Nanobody binding to a ribonuclease P protein

The target is the protein component of ribonuclease P from Neorickettsia, part of the enzyme that trims the 5′ ends of precursor tRNAs.

Target sequence: MRLRGVKILSGRTFRYYQCNSFGCRSGSILLLISRGTTVEPVVGFIVTKKVGSAVKRNKVRRKLRGLLPFLVSMKKLLNRAYIFIPSPASVFSDFSAMREDVLSCLERAGRSH

Starting nanobody: DVQLVESGGGLVQPGGSLRLSCAASGDIGSIYNTGWYRQAPGKQRELVATISFLGATLYADSVKGRFTISRDNAKNTVYLQMNSLRPEDTAVYYCNAQAANWWDTDRDYWGQGTLVTVSS

Predicted structure:
Amino acid sequence: MRLRGVKILSGRTFRYYQCNSFGCRSGSILLLISRGTTVEPVVGFIVTKKVGSAVKRNKVRRKLRGLLPFLVSMKKLLNRAYIFIPSPASVFSDFSAMREDVLSCLERAGRSH
Amino acid sequence: DVQLVESGGGLVQPGGSLRLSCAASGDIGSIYNTGWYRQAPGKQRELVATISFLGATLYADSVKGRFTISRDNAKNTVYLQMNSLRPEDTAVYYCNAQAANWWDTDRDYWGQGTLVTVSS
Repeated sequence: MRLRGVKILSGRTFRYYQCNSFGCRSGSILLLISRGTTVEPVVGFIVTKKVGSAVKRNKVRRKLRGLLPFLVSMKKLLNRAYIFIPSPASVFSDFSAMREDVLSCLERAGRSH
Repeated sequence: DVQLVESGGGLVQPGGSLRLSCAASGDIGSIYNTGWYRQAPGKQRELVATISFLGATLYADSVKGRFTISRDNAKNTVYLQMNSLRPEDTAVYYCNAQAANWWDTDRDYWGQGTLVTVSS
């Protein structure tokens, strides 16, 4: 499955990258980034029940997915796997705050890896 | 900071079983991955098994089907159940935790290691 040309993680690949990635945390976002390269950028989202009700989880999920067009247009995604994992506090983050947290993680990862 | 305390190593005969434990304390909420590595004399440290904070697991091919990693969230403890042990499993086993916080780069934390010897 693809969203705005970005492949979405599924199945065993998703479990693999949970266990074999670098982590970066900013605000209400944990971002896992694969240690190795992929053929193309691949993204996944994990919004657990600890975030809240189904309505709250879907709201957070939509905000995260809404970042993809911006990240693609600004060429912020390399040929790696990225897993976005919001904390319960993300329910209270507006889109702009969430964007800044994701950008912070991507910038720090670029400097270190 | 995260502190890791390992236990459960020892001497066991081929075909036997052993259970390793790794208890985590300190800033445990920052941990996103915990696992076991091992190092035999003259060899590089190698991954054995990992478990994510969400329960996803990954195993080295050499231990699949024989070893099981699990987590008890109430005790903040990760276990490695080792069955059908072979002489080549002899090594010092290290617990590792990967953690990330808001203002720092991610960090690896290591235990002191526990020796597992598989010998007749």

The site spans a helix bearing target residues R15 to C19, the strand that follows it, nearby hydrophobic residues such as L30, L32 and I85, and the helical R108. All three CDR loops of the nanobody reach it, and both chains are numbered sequentially. Every structure and every effect on binding described here is computed, not measured. Each design modifies the baseline, the best design up to that point, and the changes are always in the binder.

1. Y32P and L58E replace a CDR1 tyrosine that lies against target F22, G23 and L32, hydrogen bonding to the G23 backbone, and a CDR2 leucine that touches target Y16 and C19. The design is a poorer predicted binder, with no reliable pose. Proline lacks the ring and hydroxyl, and glutamate brings charge to a largely nonpolar contact, so either could be responsible.

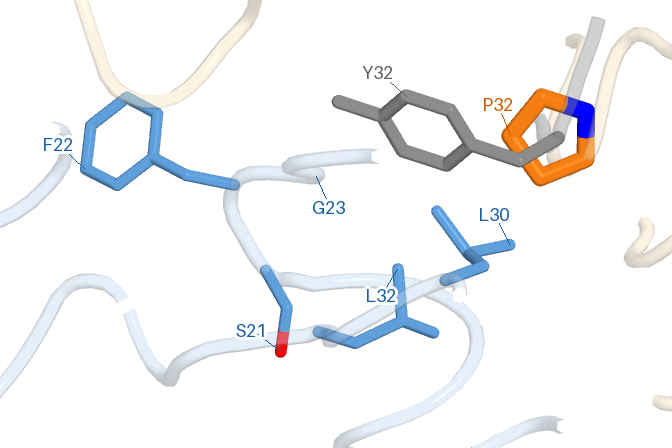
Y32P overlaid on the baseline pose near target F22, G23 and L32, with the old side chain gray, the new one orange and target residues blue. Only one of the repeated predictions is pictured each time, with dashes for its possible hydrogen bonds; only those that persist from model to model count as bonds in the text.

2. W102E and W103G remove two CDR3 tryptophans. The first rests on target S26 and bonds through its backbone to R108, while the second has no consistent contact. The calculation strongly favors this design, which becomes the baseline. Binder E102 still touches S26 and hydrogen bonds to the target G27 backbone, and G103 grazes target R25 and R108. A less bulky, more acidic loop may suit this arginine-flanked surface.

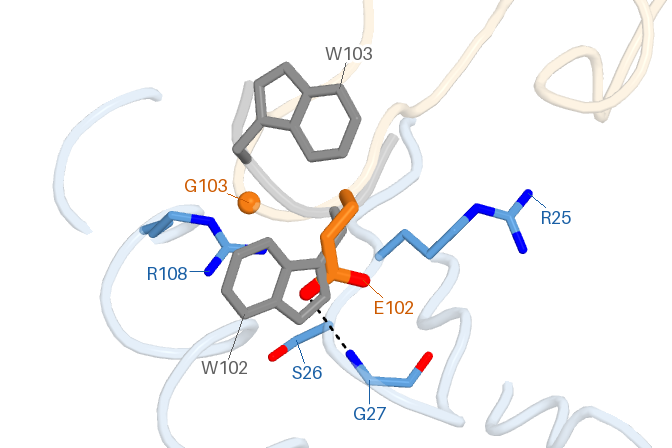
W102E and W103G beside target R25, S26, G27 and R108.

3. N33L replaces an asparagine that touches target C19 and hydrogen bonds to the backbone of Q18 and C19, while D108S alters a residue with no lasting contact. The pair is predicted to improve binding and is carried forward. Binder L33 lies against C19, and S108 also makes no regular contact. A nonpolar contact with the cysteine may be worth more than the lost hydrogen bonds, although the serine could act indirectly.

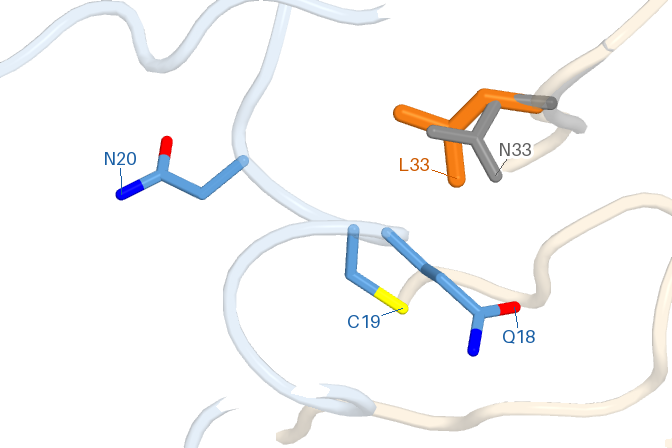
N33L next to target Q18, C19 and N20.

4. L54F enlarges a leucine touching target I46, and A100R replaces an alanine that sits on target G23 and C24 and bonds through its backbone to R25. The design underperforms severely in silico and cannot be placed with confidence. Arginine may be too long and too positive for this spot, though the phenylalanine could also crowd its neighbors.

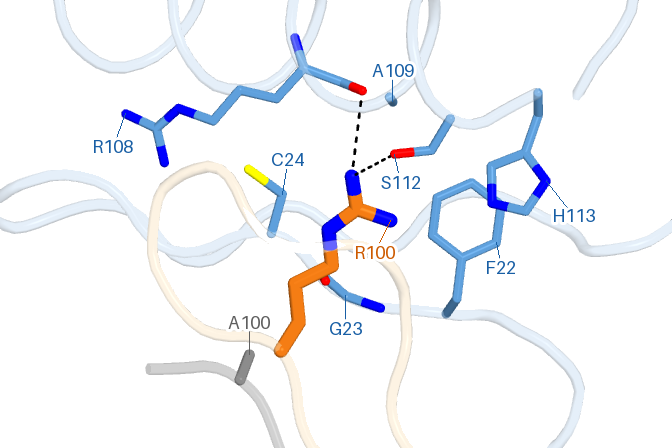
A100R with target F22, G23, C24 and R108.

5. E102N removes the charge from the residue contacting target S26 and G27, and T105Y replaces a threonine touching target R108 and S112. Predicted binding is essentially unchanged, and the baseline stays. Binder N102 keeps both contacts, suggesting that charge is not essential there, while Y105 retains only S112. Binder G103 gains a backbone bond to target R25, perhaps offsetting the loss of the D106 salt bridge to target R35 and the A100 contact with target G23.

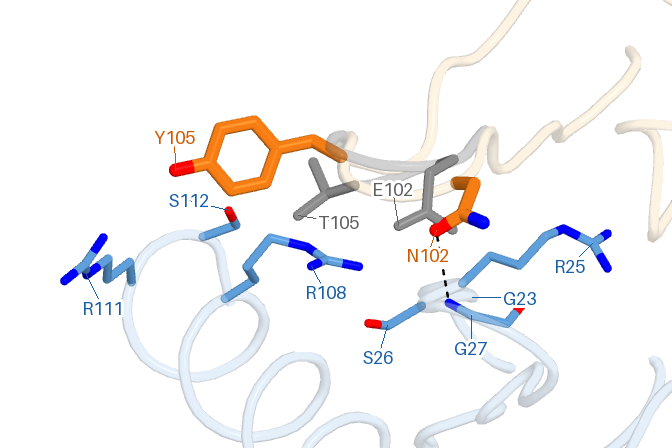
E102N and T105Y near target S26, G27, R108 and S112.

6. L54I reshapes the side chain on target I46, and T105D puts an acid in place of the threonine against target R108 and S112. The design is a much poorer predicted binder, without a dependable pose. Branching nearer the backbone may spoil the fit at 54, or aspartate may disturb CDR3, but the earlier contacts do not explain so large a drop.

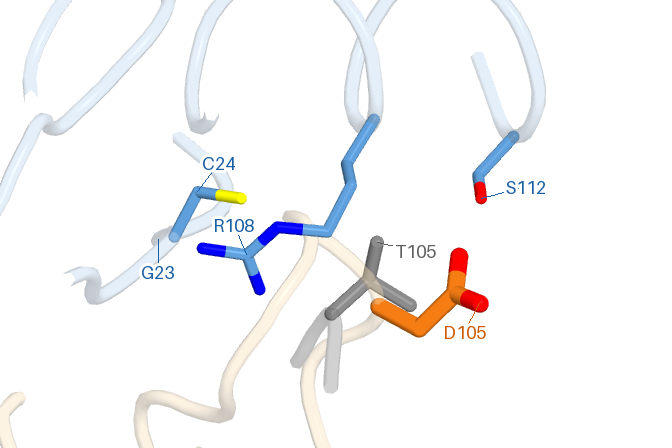
T105D overlaid on the baseline pose near target R108 and S112.

7. G29Q adds a side chain to a glycine that skims target R25, and L58W enlarges the leucine on target Y16 and C19. The calculation disfavors the pair. Binder Q29 still only skims R25, and W58 keeps C19 but loses Y16, so the indole may fit the helix less well than leucine.

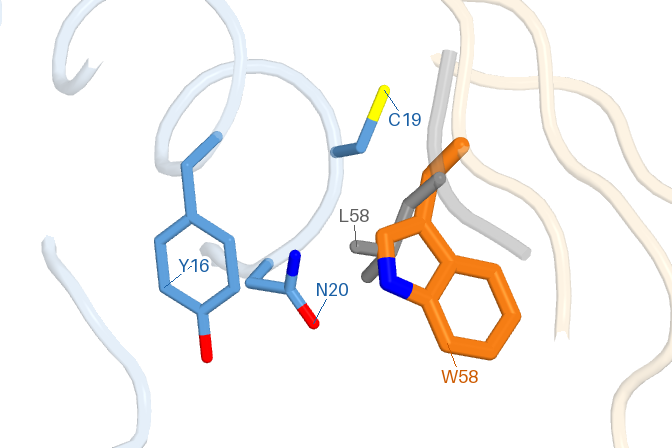
L58W beside target Y16, C19 and N20.

8. L33F replaces the leucine on target C19, and N101I replaces an asparagine in marginal contact with target R25 and R108. Together they are predicted to impair binding sharply. Binder F33 reaches both C19 and N20, while I101 only brushes R25. New contacts also link binder Y32 to the target S21 backbone and binder D106 to target G23. These gains leave the decline unexplained, and show that more contact need not mean a better prediction.

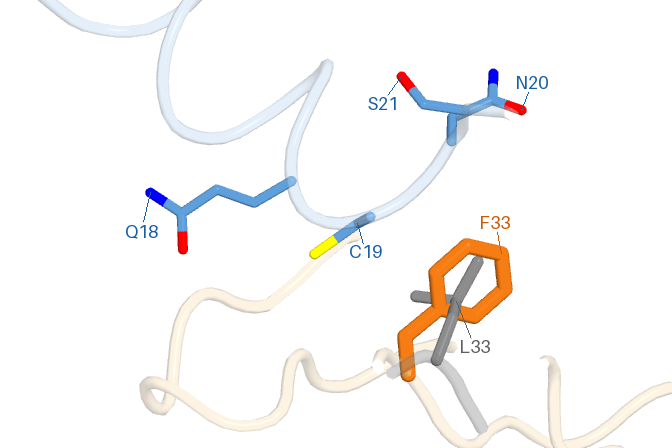
L33F near target C19, N20 and S21.

9. L33K puts a charge at the contact with target C19, and D104E lengthens an aspartate whose backbone bonds to target R108. The design underperforms in silico. Binder K33 keeps C19 and hydrogen bonds to the C19 and S21 backbone, but E104 only grazes target C24, R25 and R108. Binder G103 gains its backbone bond to R25, while F53 loses target L30. Partly burying a lysine may cost more than its bonds return.

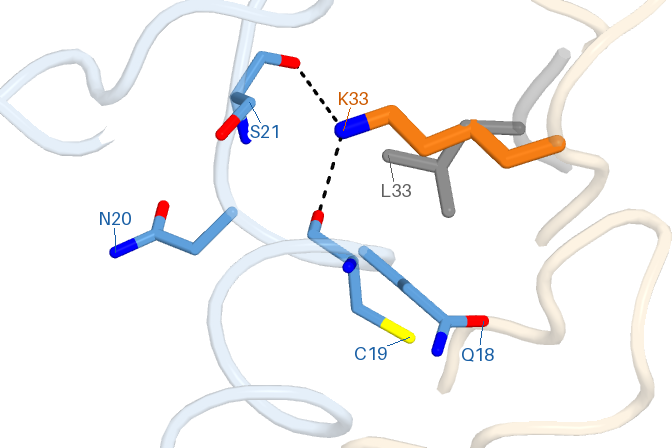
L33K near target Q18, C19 and S21.

10. S52K replaces a serine that touches and hydrogen bonds to target Q18, and G103V adds bulk where glycine brushes target R25 and R108. The calculation strongly disfavors the design and finds no convincing pose. Lysine may not fit against the helix, and valine may restrict the shape of CDR3.

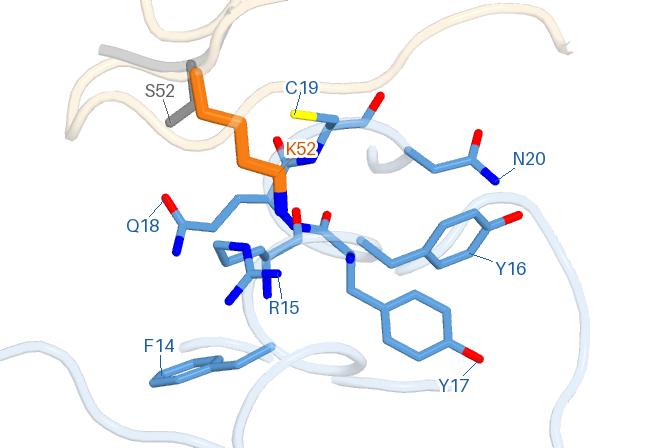
S52K overlaid on the baseline pose near target R15, Q18 and C19.

11. L33N and S108D restore the starting residues at the contact with target C19 and at a noncontacting position, while E102Y replaces the glutamate on target S26 and G27. The result is a far poorer predicted binder. Binder N33 regains a bond to the C19 backbone, D108 stays out of contact, and Y102 keeps the G27 bond while covering target R25 to G27. Undoing design 3 probably accounts for part of the loss, and an aromatic at 102 may add to it.

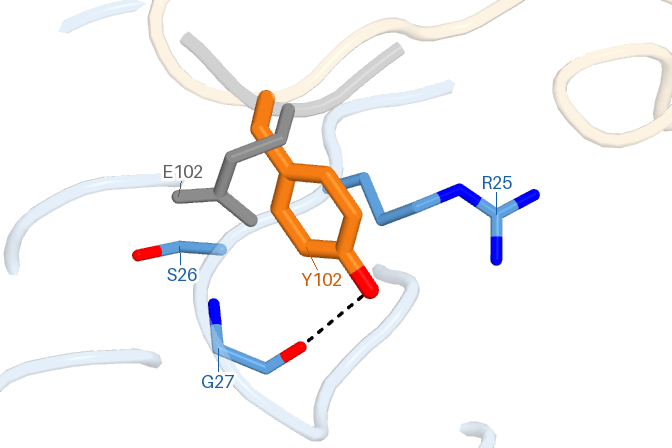
E102Y against target R25, S26 and G27.

12. Q98A trims a glutamine that scarcely reaches target R35, and E102D shortens the acid on target S26 and G27. The design performs comparably in silico and is not adopted. Binder A98 makes no steady contact, and D102 keeps both partners, so the extra methylene seems dispensable. Binder G103 bonds to the target R25 backbone as A100 loses target G23.

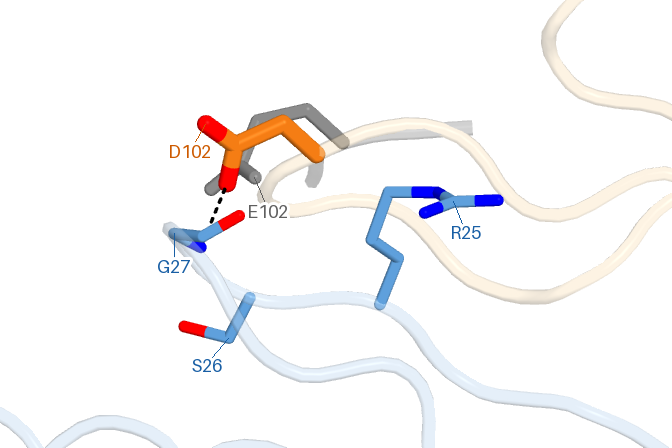
E102D beside target R25, S26 and G27.

13. A100H enlarges the alanine on target G23, C24 and R25, and D106Y replaces an aspartate that forms a salt bridge with target R35 and a hydrogen bond with H113. The changes are predicted to impair binding. Binder H100 touches target R25 and L30 and bonds to R25, while Y106 lies on target F22 and hydrogen bonds to R35. The salt bridge is gone and binder E102 loses target S26 and G27, suggesting that the larger side chains displace the loop.

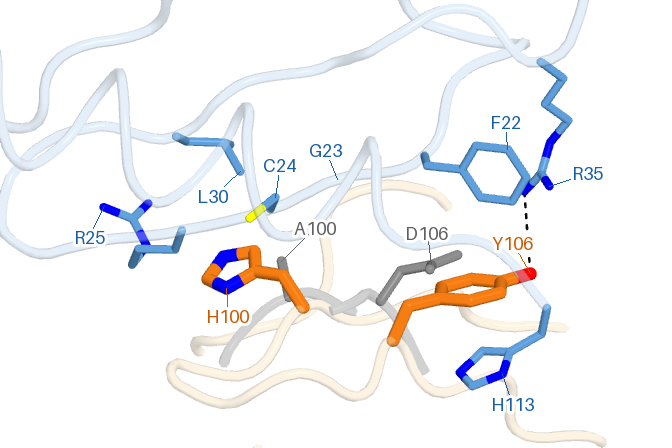
A100H and D106Y among target F22, R25, L30, R35 and H113.

14. Y32S removes the ring against target F22, G23 and L32, and A100P replaces the alanine whose backbone bonds to target R25. The design is heavily disfavored by the calculation, and its pose is uncertain. Serine cannot cover the same surface, while proline constrains the backbone and has no amide hydrogen, so both may weaken contact with the strand.

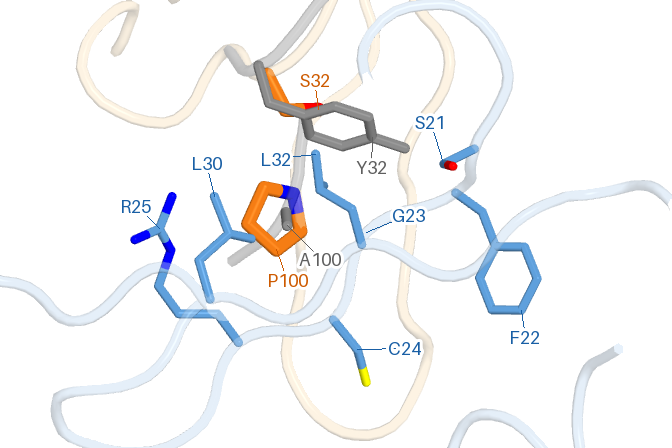
Y32S and A100P overlaid on the baseline pose near target F22, G23, R25 and L32.

15. E102D, T105P and D106E alter three CDR3 residues, which contact target S26 and G27, R108 and S112, and R35 and H113, respectively. The design outperforms the baseline in silico and replaces it. Binder D102 keeps its contacts, P105 has no persistent partner, and E106 holds the R35 salt bridge while reaching target F22 and giving up H113. The G103 bond and the A100 loss seen in design 12 recur. Since that design also carried E102D without gain, the benefit probably comes from proline stiffening the loop, glutamate's longer reach, or both.

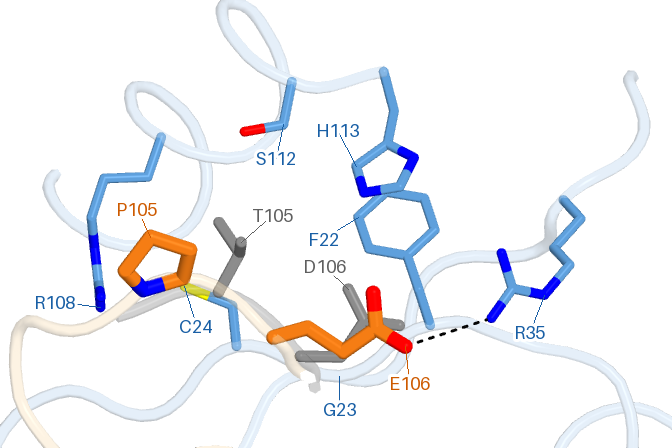
D106E and T105P near target F22, R35, R108 and S112.

16. L33F, S52D and F53L change the leucine on target C19, the serine bonded to target Q18, and the phenylalanine on target L30 and I85. Predicted binding is greatly impaired, and no trustworthy pose emerges. Added bulk at 33, a confined charge at 52 and less hydrophobic coverage at 53 are all plausible causes.

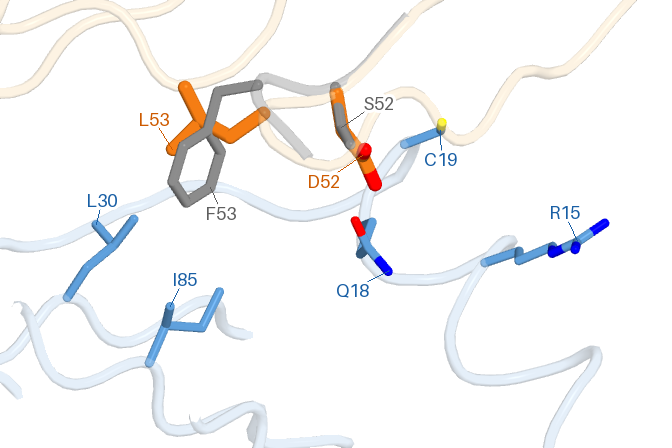
S52D and F53L overlaid on the baseline pose near target Q18, L30 and I85.

17. A56D, A100N and N101R replace an alanine on target R15 and Q18, the alanine on target C24 and R25, and the asparagine grazing target R25 and R108. This is a much poorer predicted binder, again lacking a well-defined pose. Both alanine sites may be too tight for larger polar groups, and the new arginine may be repelled by those of the target.

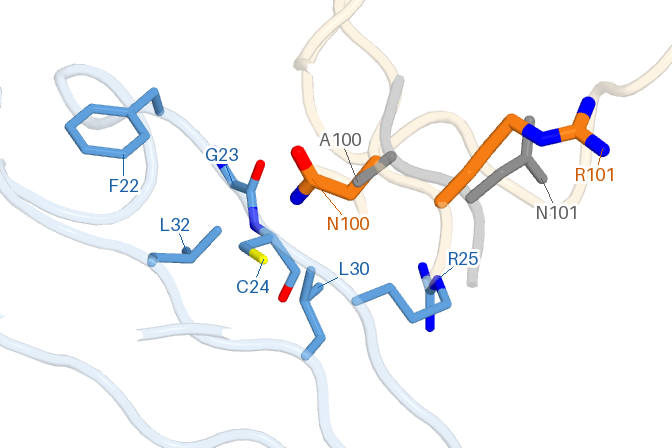
A100N and N101R overlaid on the baseline pose near target G23, C24 and R25.

18. Q98I replaces the glutamine, which now hydrogen bonds to target R35, and G103R replaces the glycine bonded to the target R25 backbone. The calculation disfavors the design. Binder I98 barely reaches R35, and R103 has no stable contact. Binder D102 gains a backbone bond to target R108 but loses S26, D104 loses its own bond to R108, and S52 no longer rests on target Q18. This pattern suggests that arginine at 103 rearranges the loop.

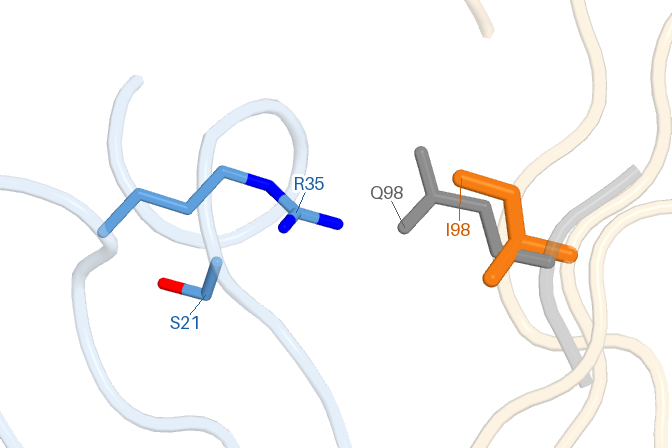
Q98I beside target S21 and R35.

19. Q98L replaces the same glutamine at target R35, and D104E lengthens the aspartate whose backbone bonds to target R108. Predicted binding is about level, so the baseline stands. Binder L98 only brushes target S21 and R35, and E104 keeps the backbone bond. Both changes appear tolerated, which points to G103R in design 18 and L33K in design 9 as the likelier liabilities.

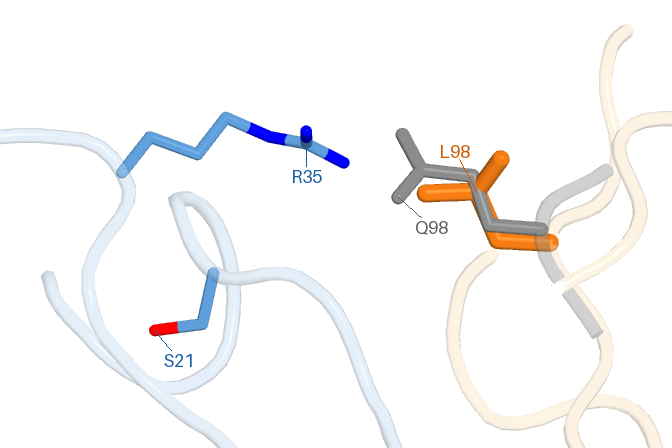
Q98L beside target S21 and R35.

Design 15 is the best overall and a far better predicted binder than the start, with a confidently modelled interface. It carries N33L, W102D, W103G, T105P, D106E and D108S.

Final sequence: DVQLVESGGGLVQPGGSLRLSCAASGDIGSIYLTGWYRQAPGKQRELVATISFLGATLYADSVKGRFTISRDNAKNTVYLQMNSLRPEDTAVYYCNAQAANDGDPERSYWGQGTLVTVSS

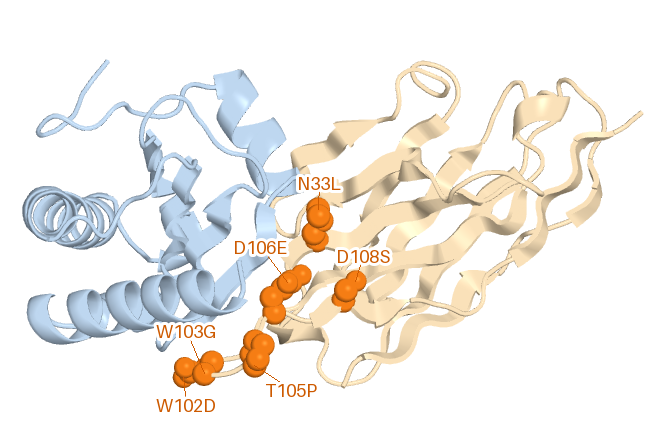
The final complex, with the target pale blue, the binder pale orange and side chains that differ from the start as orange spheres.

Because changes were always made together, preferences at single positions remain inferences. In CDR1 and CDR2, the predictions favor mainly hydrophobic contacts: binder Y32 on target F22, G23 and L32, leucines at 33 and 58 around target C19, and binder F53 and L54 on the patch formed by target L30, I46 and I85. Small residues, binder S52 and A56, suit the helix at target Q18.

In CDR3, they favor alanine at 100 and glycine at 103, whose backbones bond to target R25, and aspartate, glutamate or asparagine at 102 for target S26 and G27. The backbone of binder 104 holds target R108, and proline at 105 accompanies a glutamate at 106 that pairs with target R35. Positions 98 and 104 tolerate some variation in side chain. The calculation argues against added positive charge, loss of the ring at 32, aromatics at 33 or 102, and greater bulk at 52, 100 or 103, even where a larger residue makes extra contacts.